Reading a nanobody interface through its substitutions

The target is a CBS domain-containing protein from Gammaproteobacteria.

Target sequence: MSLAEIMSTRVVSVHLDDSIQSLRELFDATGFHHLLVVQNNRVEGIISDRDLLKNISPFVDTISEKQRDRATLDRRAHQIMTREVITLSPQHKIVDAIHLFNNHKISCIPVVNAEKQPVGMVSWRDVMAFMEQRVQAKKA

Starting nanobody, numbered sequentially along its chain: QLQLVESGGGLVQAGGSLRLSCTASGSVNLMGWFRQGPGKEREFVAVIFTRTGRTYYVDSVKGRFTISRDNAKNTLYLQMNSLKSEDTAVYYCAANEYRRGLRTYWGKGTRVTVSS

The two are predicted to dock like this:
Amino acid sequence: MSLAEIMSTRVVSVHLDDSIQSLRELFDATGFHHLLVVQNNRVEGIISDRDLLKNISPFVDTISEKQRDRATLDRRAHQIMTREVITLSPQHKIVDAIHLFNNHKISCIPVVNAEKQPVGMVSWRDVMAFMEQRVQAKKA
Amino acid sequence: QLQLVESGGGLVQAGGSLRLSCTASGSVNLMGWFRQGPGKEREFVAVIFTRTGRTYYVDSVKGRFTISRDNAKNTLYLQMNSLKSEDTAVYYCAANEYRRGLRTYWGKGTRVTVSS
Repeated sequence: MSLAEIMSTRVVSVHLDDSIQSLRELFDATGFHHLLVVQNNRVEGIISDRDLLKNISPFVDTISEKQRDRATLDRRAHQIMTREVITLSPQHKIVDAIHLFNNHKISCIPVVNAEKQPVGMVSWRDVMAFMEQRVQAKKA
Repeated sequence: QLQLVESGGGLVQAGGSLRLSCTASGSVNLMGWFRQGPGKEREFVAVIFTRTGRTYYVDSVKGRFTISRDNAKNTLYLQMNSLKSEDTAVYYCAANEYRRGLRTYWGKGTRVTVSS
């Protein structure tokens, strides 16, 4: 089973200079849990919704908010992103992804083409959904 | 209440182009397009932030689709080029009034069918 068959093509790429405010609004609007940071059509980093929240003052949008709390929304994608991104190709197998999940502290893997452009993502959720589908098919 | 009216859907051959439009009845913070293919869940396509003009796309449409807005007409556009059969879907216009605790307003949708 190749990654092309199970990967999510619902991937959104953002720019290095996009603000946390824009990224927060994008996460809220799309419901995605990860965004890829791309420059010159190459993956430069990854940002999770959880990582984004850790970089925003807890006082933003509260009655206690001050200007320094609001200023945390002006941070940029490149300042908070995970830079060493492990990737795979669409031709790799599910077992390659499972191996990486087991040997690295990562929860999703961008899938890139030969030009290093993002074409999809695979997560533990994608692997588990595939395994559940196979279990359900055996019980039918 | 905010109203969104889409137009521009239709039947087109693969490799062809369509332009979708959506007119909003009031002020919005962001507008976007979602689509729902046969037997599939509604999925994100593209969004534009009205104040800054920043755009974001799902990667599968980058380079083929362009989202834009005409401020004078309060109208959102989606230019769809190099259409593929996988793009066949009902396309929905969406807009938000609030940043947190979002209330999303949806249009009725416009059907796009791409034939081979």

All the structures and binding effects described here are predicted by computation, and none has been measured.

What happens when the binder receives N96E and L102Y together? In the starting design, our first baseline, N96 has no steady partner and L102 only grazes target D28.

Result: The candidate is predicted to bind worse and is dropped. It has no reliable modelled pose, so repulsion between the new glutamate and the target's acidic helix is only a guess.

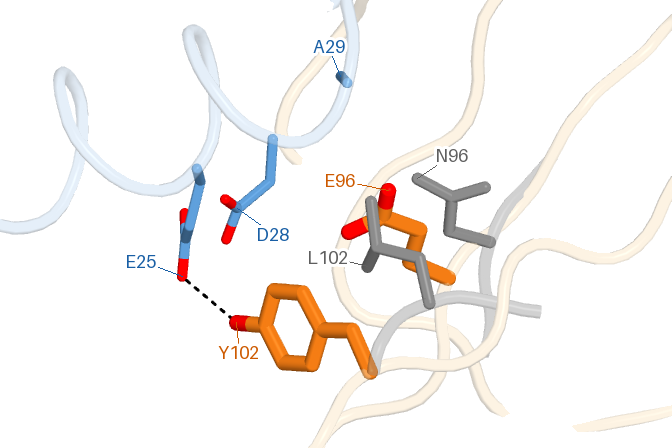
Binder substitutions L102Y and N96E near target E25, D28 and A29, with old side chains gray, new ones orange and target residues blue. Only one of the repeated predictions is pictured each time, with dashes for its possible hydrogen bonds; the text goes by what most predictions agree on, which may be fewer bonds.

Binder R54 forms a salt bridge with target D18. What does R54K, which keeps the positive charge, do?

Result: Predicted binding is about the same, and the baseline stays. The pose is too uncertain to show whether lysine keeps the bridge.

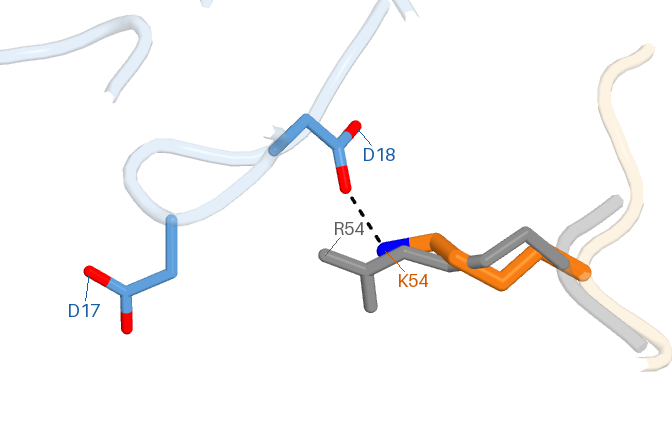
Binder R54K beside target D17 and D18.

What about N29K, which puts a positive charge at a binder position with no steady target contact?

Result: The calculation has no real preference, so the substitution is not kept. The lysine only brushes target E25, perhaps too lightly to matter.

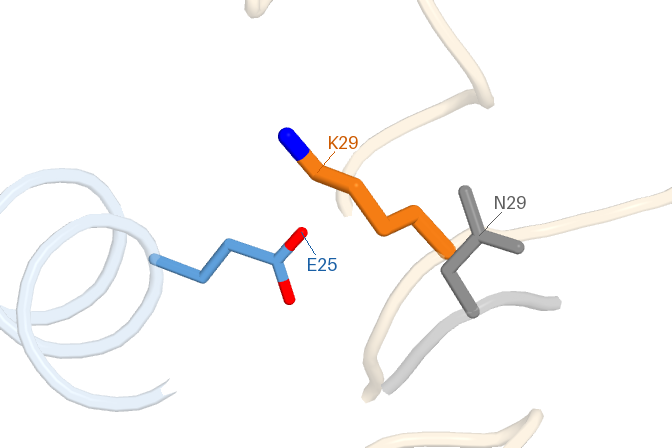
Binder N29K beside target E25.

How do R54A and R99L fare together? Both remove an arginine from the binder, the first paired with target D18 and the second without a lasting partner.

Result: The pair is disfavored by the calculation and set aside. No dependable pose emerges. Alanine cannot form a salt bridge, which is a plausible cost, but R99L may also contribute.

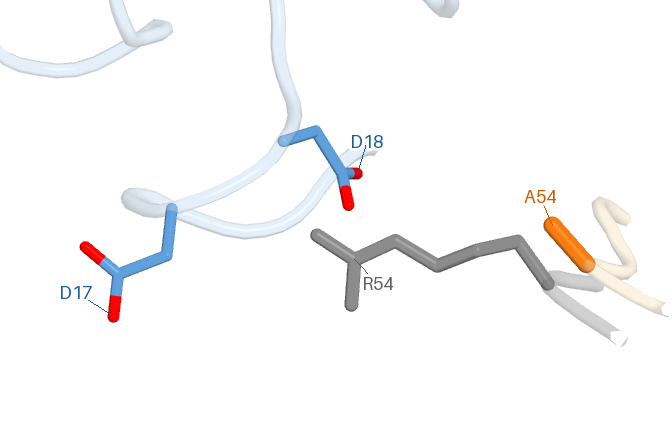
Binder R54A beside target D17 and D18.

Binder F49 rests against target E25, and binder Y56 against target V14, D18 and L26. What follows from F49N with Y56D?

Result: This candidate is predicted to bind worse, leaving the baseline in place. Its placement is uncertain, but it gives up two aromatic rings, and an aspartate would probably be ill suited to hydrophobic neighbors and a nearby acid.

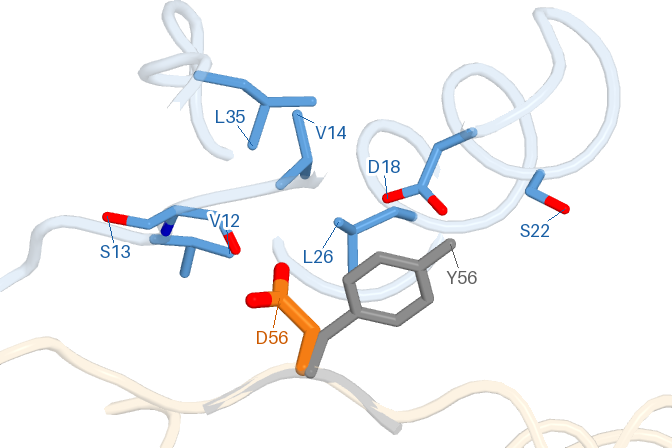
Binder Y56D, laid onto the earlier design's pose, with target V12, S13, V14, D18, S22, L26 and L35.

What if the binder takes Y56W and R99M? The first enlarges the ring lying against target V14, D18 and L26, while the second replaces an arginine with no steady contact.

Result: The calculation disfavors the pair, and neither is kept. Tryptophan may fit the tyrosine's site poorly, but there is no trustworthy pose to show this, and R99M's effect cannot be separated.

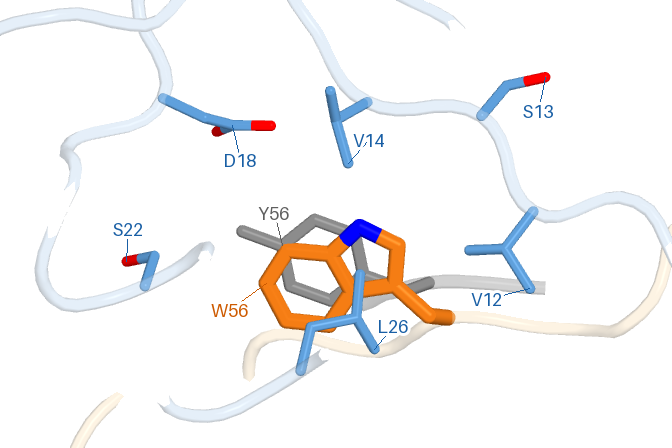
Binder Y56W among target V12, S13, V14, D18, S22 and L26.

Binder N96 makes no lasting contact with the target. What does N96F, exchanging a small amide for an aromatic ring, bring?

Result: The candidate is predicted to bind far better and becomes the baseline. F96 packs against A29 on the target's helix, and binder Y98 now lies against target E25. Alanine's small side chain probably leaves room for a ring to cover the helix surface, which may also help seat the neighboring binder loop.

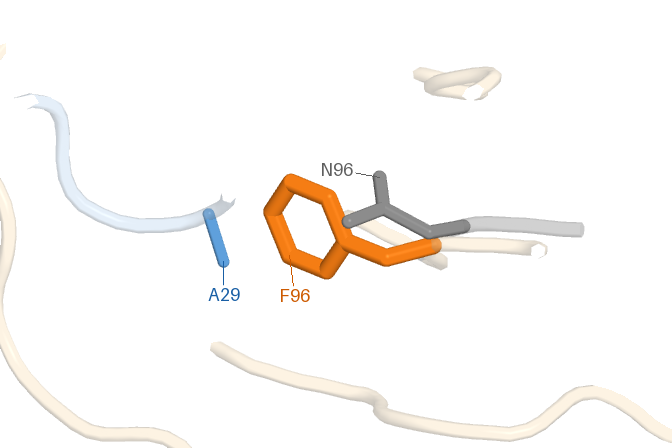
Binder N96F beside target A29.

What comes of L30M with Y98F? Binder L30 now only skims target E25 and A29. Binder Y98 packs against target E25 and D28, hydrogen bonding to D28 and to the backbone of E25.

Result: The pair is favored by the calculation and carried forward. M30 settles against target A29, while F98 keeps the packing on target E25 without the hydrogen bonds. Methionine's flexibility may improve the fit, and exposed hydrogen bonds often add little because water competes for them, but neither substitution can be credited alone.

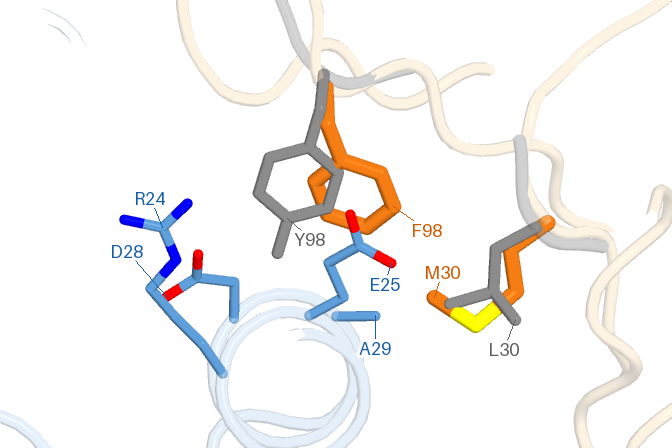
Binder Y98F and L30M near target R24, E25, D28 and A29.

Neither N29 nor R103 of the binder has a steady partner on the target. How does this baseline respond to N29K with R103K?

Result: The candidate is predicted to bind better, and both substitutions join the baseline. K29 lies along target E25 and forms a salt bridge with it, while K103 makes no steady contact. The bridge is an appealing explanation, yet N29K alone made no difference earlier. The intervening substitutions may have positioned the lysine better, or R103K may help indirectly.

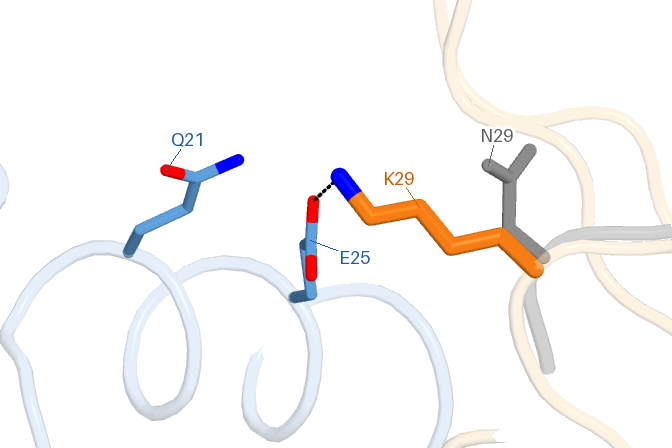
Binder N29K near target Q21 and E25.

What is the effect of K29Y and L102H, given that binder K29 pairs with target E25 and binder L102 leans on target D28?

Result: The calculation disfavors this candidate, so the baseline holds. Y29 packs against target E25 and hydrogen bonds to it and to Q21, and H102 still meets target D28. However, the salt bridge is gone, and binder F44 loses touch with target F32. The new hydrogen bonds may not repay those losses.

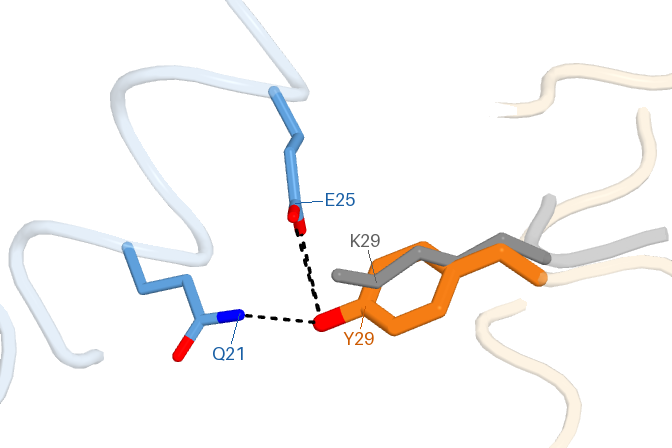
Binder K29Y near target Q21 and E25.

Binder F49 now lies against target S22 and E25, and binder R54 bridges to both target D17 and D18. Where do F49R and R54K lead?

Result: Predicted binding hardly changes, and the pair is not adopted. R49 forms a salt bridge with target E25 and a hydrogen bond to the backbone of S22. K54 keeps both bridges, and binder Y56 gains contact with target H15. The added polar interactions may merely offset the cost of drawing arginine out of water.

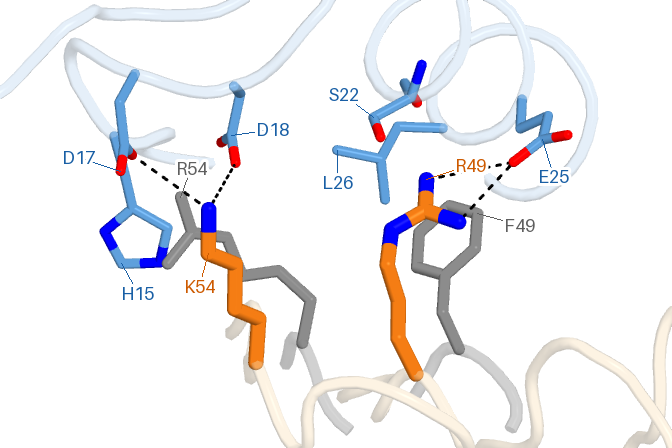
Binder F49R and R54K with target H15, D17, D18, S22, E25 and L26.

What do V28A and E97L do, at two binder positions that have no steady target contact?

Result: The calculation rates the candidate about level with the baseline, which stays. Neither new side chain engages the target, which probably explains the tolerance. Binder F49 picks up a contact with target L26, without evident benefit.

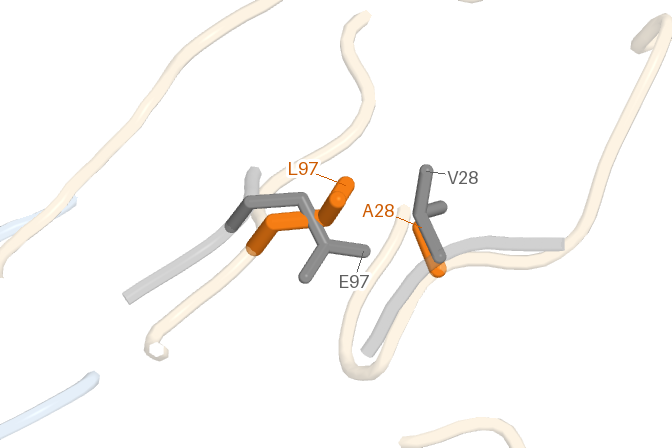
Binder V28A and E97L, with no target residue close enough to be drawn.

Binder V47 only just reaches target L26. How does V47P turn out?

Result: It is predicted to bind worse and is discarded. Proline still grazes L26, while binder F49 gains packing on that residue and binder R54 and Y56 on target H15, so the contacts do not explain the outcome. Proline lacks a backbone NH and may disturb the framework strand here.

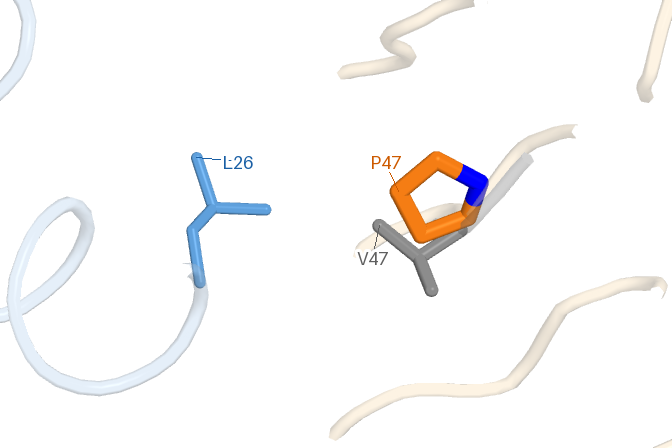
Binder V47P beside target L26.

What happens with Y56V and F98K? Binder Y56 covers target V14, D18 and L26 and hydrogen bonds to D18, while binder F98 rests on target E25.

Result: The pair is disfavored by the calculation and left behind. V56 reaches only target L26, and K98 finds no steady partner. Elsewhere, binder M30, R54 and L102 gain contacts with target E25, H15 and A29, respectively. Losing one or both rings probably outweighs these gains.

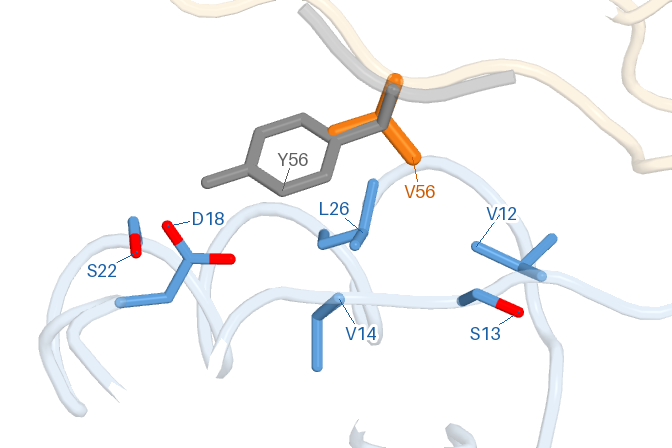
Binder Y56V among target V12, S13, V14, D18, S22 and L26.

Binder R51 has no lasting target contact, whereas R54 pairs with target D17 and D18. What is the outcome of R51E with R54K?

Result: Predicted binding is much the same, so the baseline is retained. E51 remains unengaged, and K54 bridges to target D18 alone. This suggests that one bridge can suffice here, and that the charge at binder position 51 matters little.

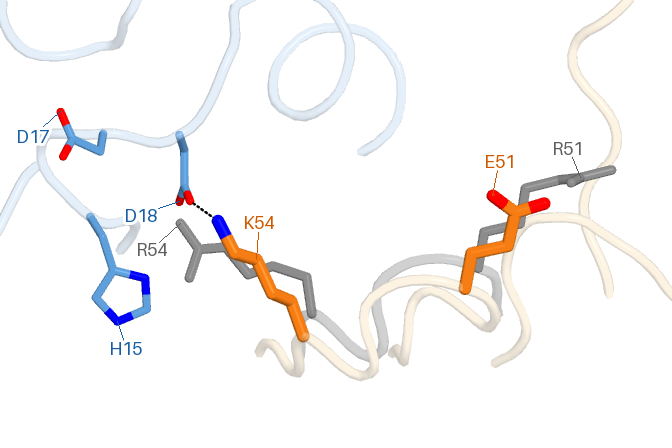
Binder R54K and R51E near target H15, D17 and D18.

How does the binder fare with F98N and L102W, which replace the ring lying on target E25 and the leucine lying on target D28?

Result: The candidate is predicted to bind worse and is not kept. W102 spans target D28 and A29, but N98 makes no steady contact, and binder F44 parts from target F32. The lost phenylalanine packing may be responsible, or the bulky tryptophan may shift the binder.

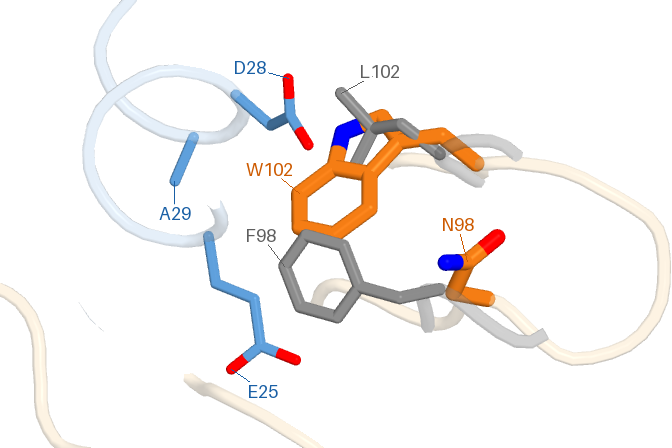
Binder L102W and F98N near target E25, D28 and A29.

What does F49N do by itself, replacing the binder ring that sits against target S22 and E25?

Result: The calculation finds little difference, and the baseline stands. N49 scarcely touches target E25, so the ring's packing seems dispensable. This points to Y56D as the likelier cause of the earlier decline with F49N and Y56D, although that baseline was different.

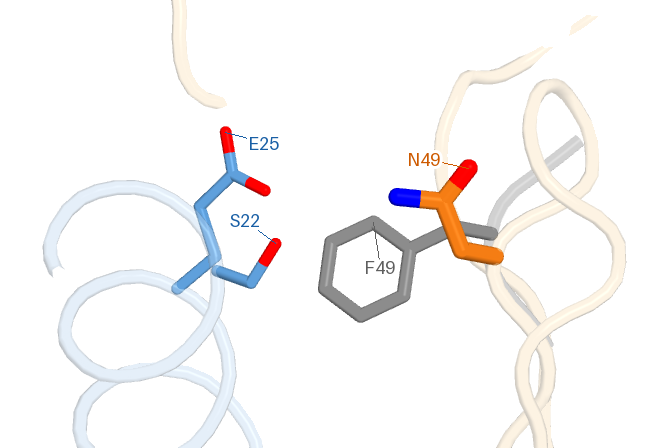
Binder F49N beside target S22 and E25.

The best design overall carries N29K, L30M, N96F, Y98F and R103K. It is predicted to bind far better than the starting nanobody, and its interface is modelled with confidence.

Final sequence: QLQLVESGGGLVQAGGSLRLSCTASGSVKMMGWFRQGPGKEREFVAVIFTRTGRTYYVDSVKGRFTISRDNAKNTLYLQMNSLKSEDTAVYYCAAFEFRRGLKTYWGKGTRVTVSS

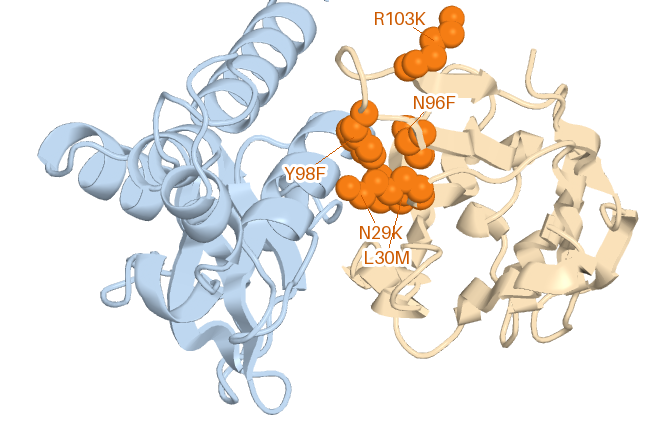
The whole final complex, with the target pale blue, the binder pale orange and the side chains that differ from the start as orange spheres.

Against this target, the predictions favor a binder that covers the helix with hydrophobic side chains. The clearest gain comes from phenylalanine at binder position 96, over target A29. Alongside it, binder F98 lies on target E25 and binder L102 on target D28. Tyrosine appears preferred at binder position 56, where it reaches target V14 and L26 and hydrogen bonds to D18.

Positive charges complement the target's acids in the model, with lysine at binder position 29 facing E25, and arginine or lysine at 54 facing D17 and D18. Other contacts come from binder residues that no candidate alters, so their preferences are untested. F44 sits against target V12, T30 and F32, E43 forms a salt bridge with target R10, V58 also rests on R10, and D59 hydrogen bonds to target S13 and, backbone to backbone, to V11.

The calculation tolerates the substitutions tried at binder positions 28, 51 and 97, as well as arginine or asparagine at 49. It disfavors proline at 47. It also disfavors candidates that replace Y56, remove the ring at 98, remove the positive charge at 29 or 54, put glutamate at 96 or put an aromatic ring at 102, although each of these lessons rests on paired substitutions. Extra contacts alone do not ensure better predicted binding.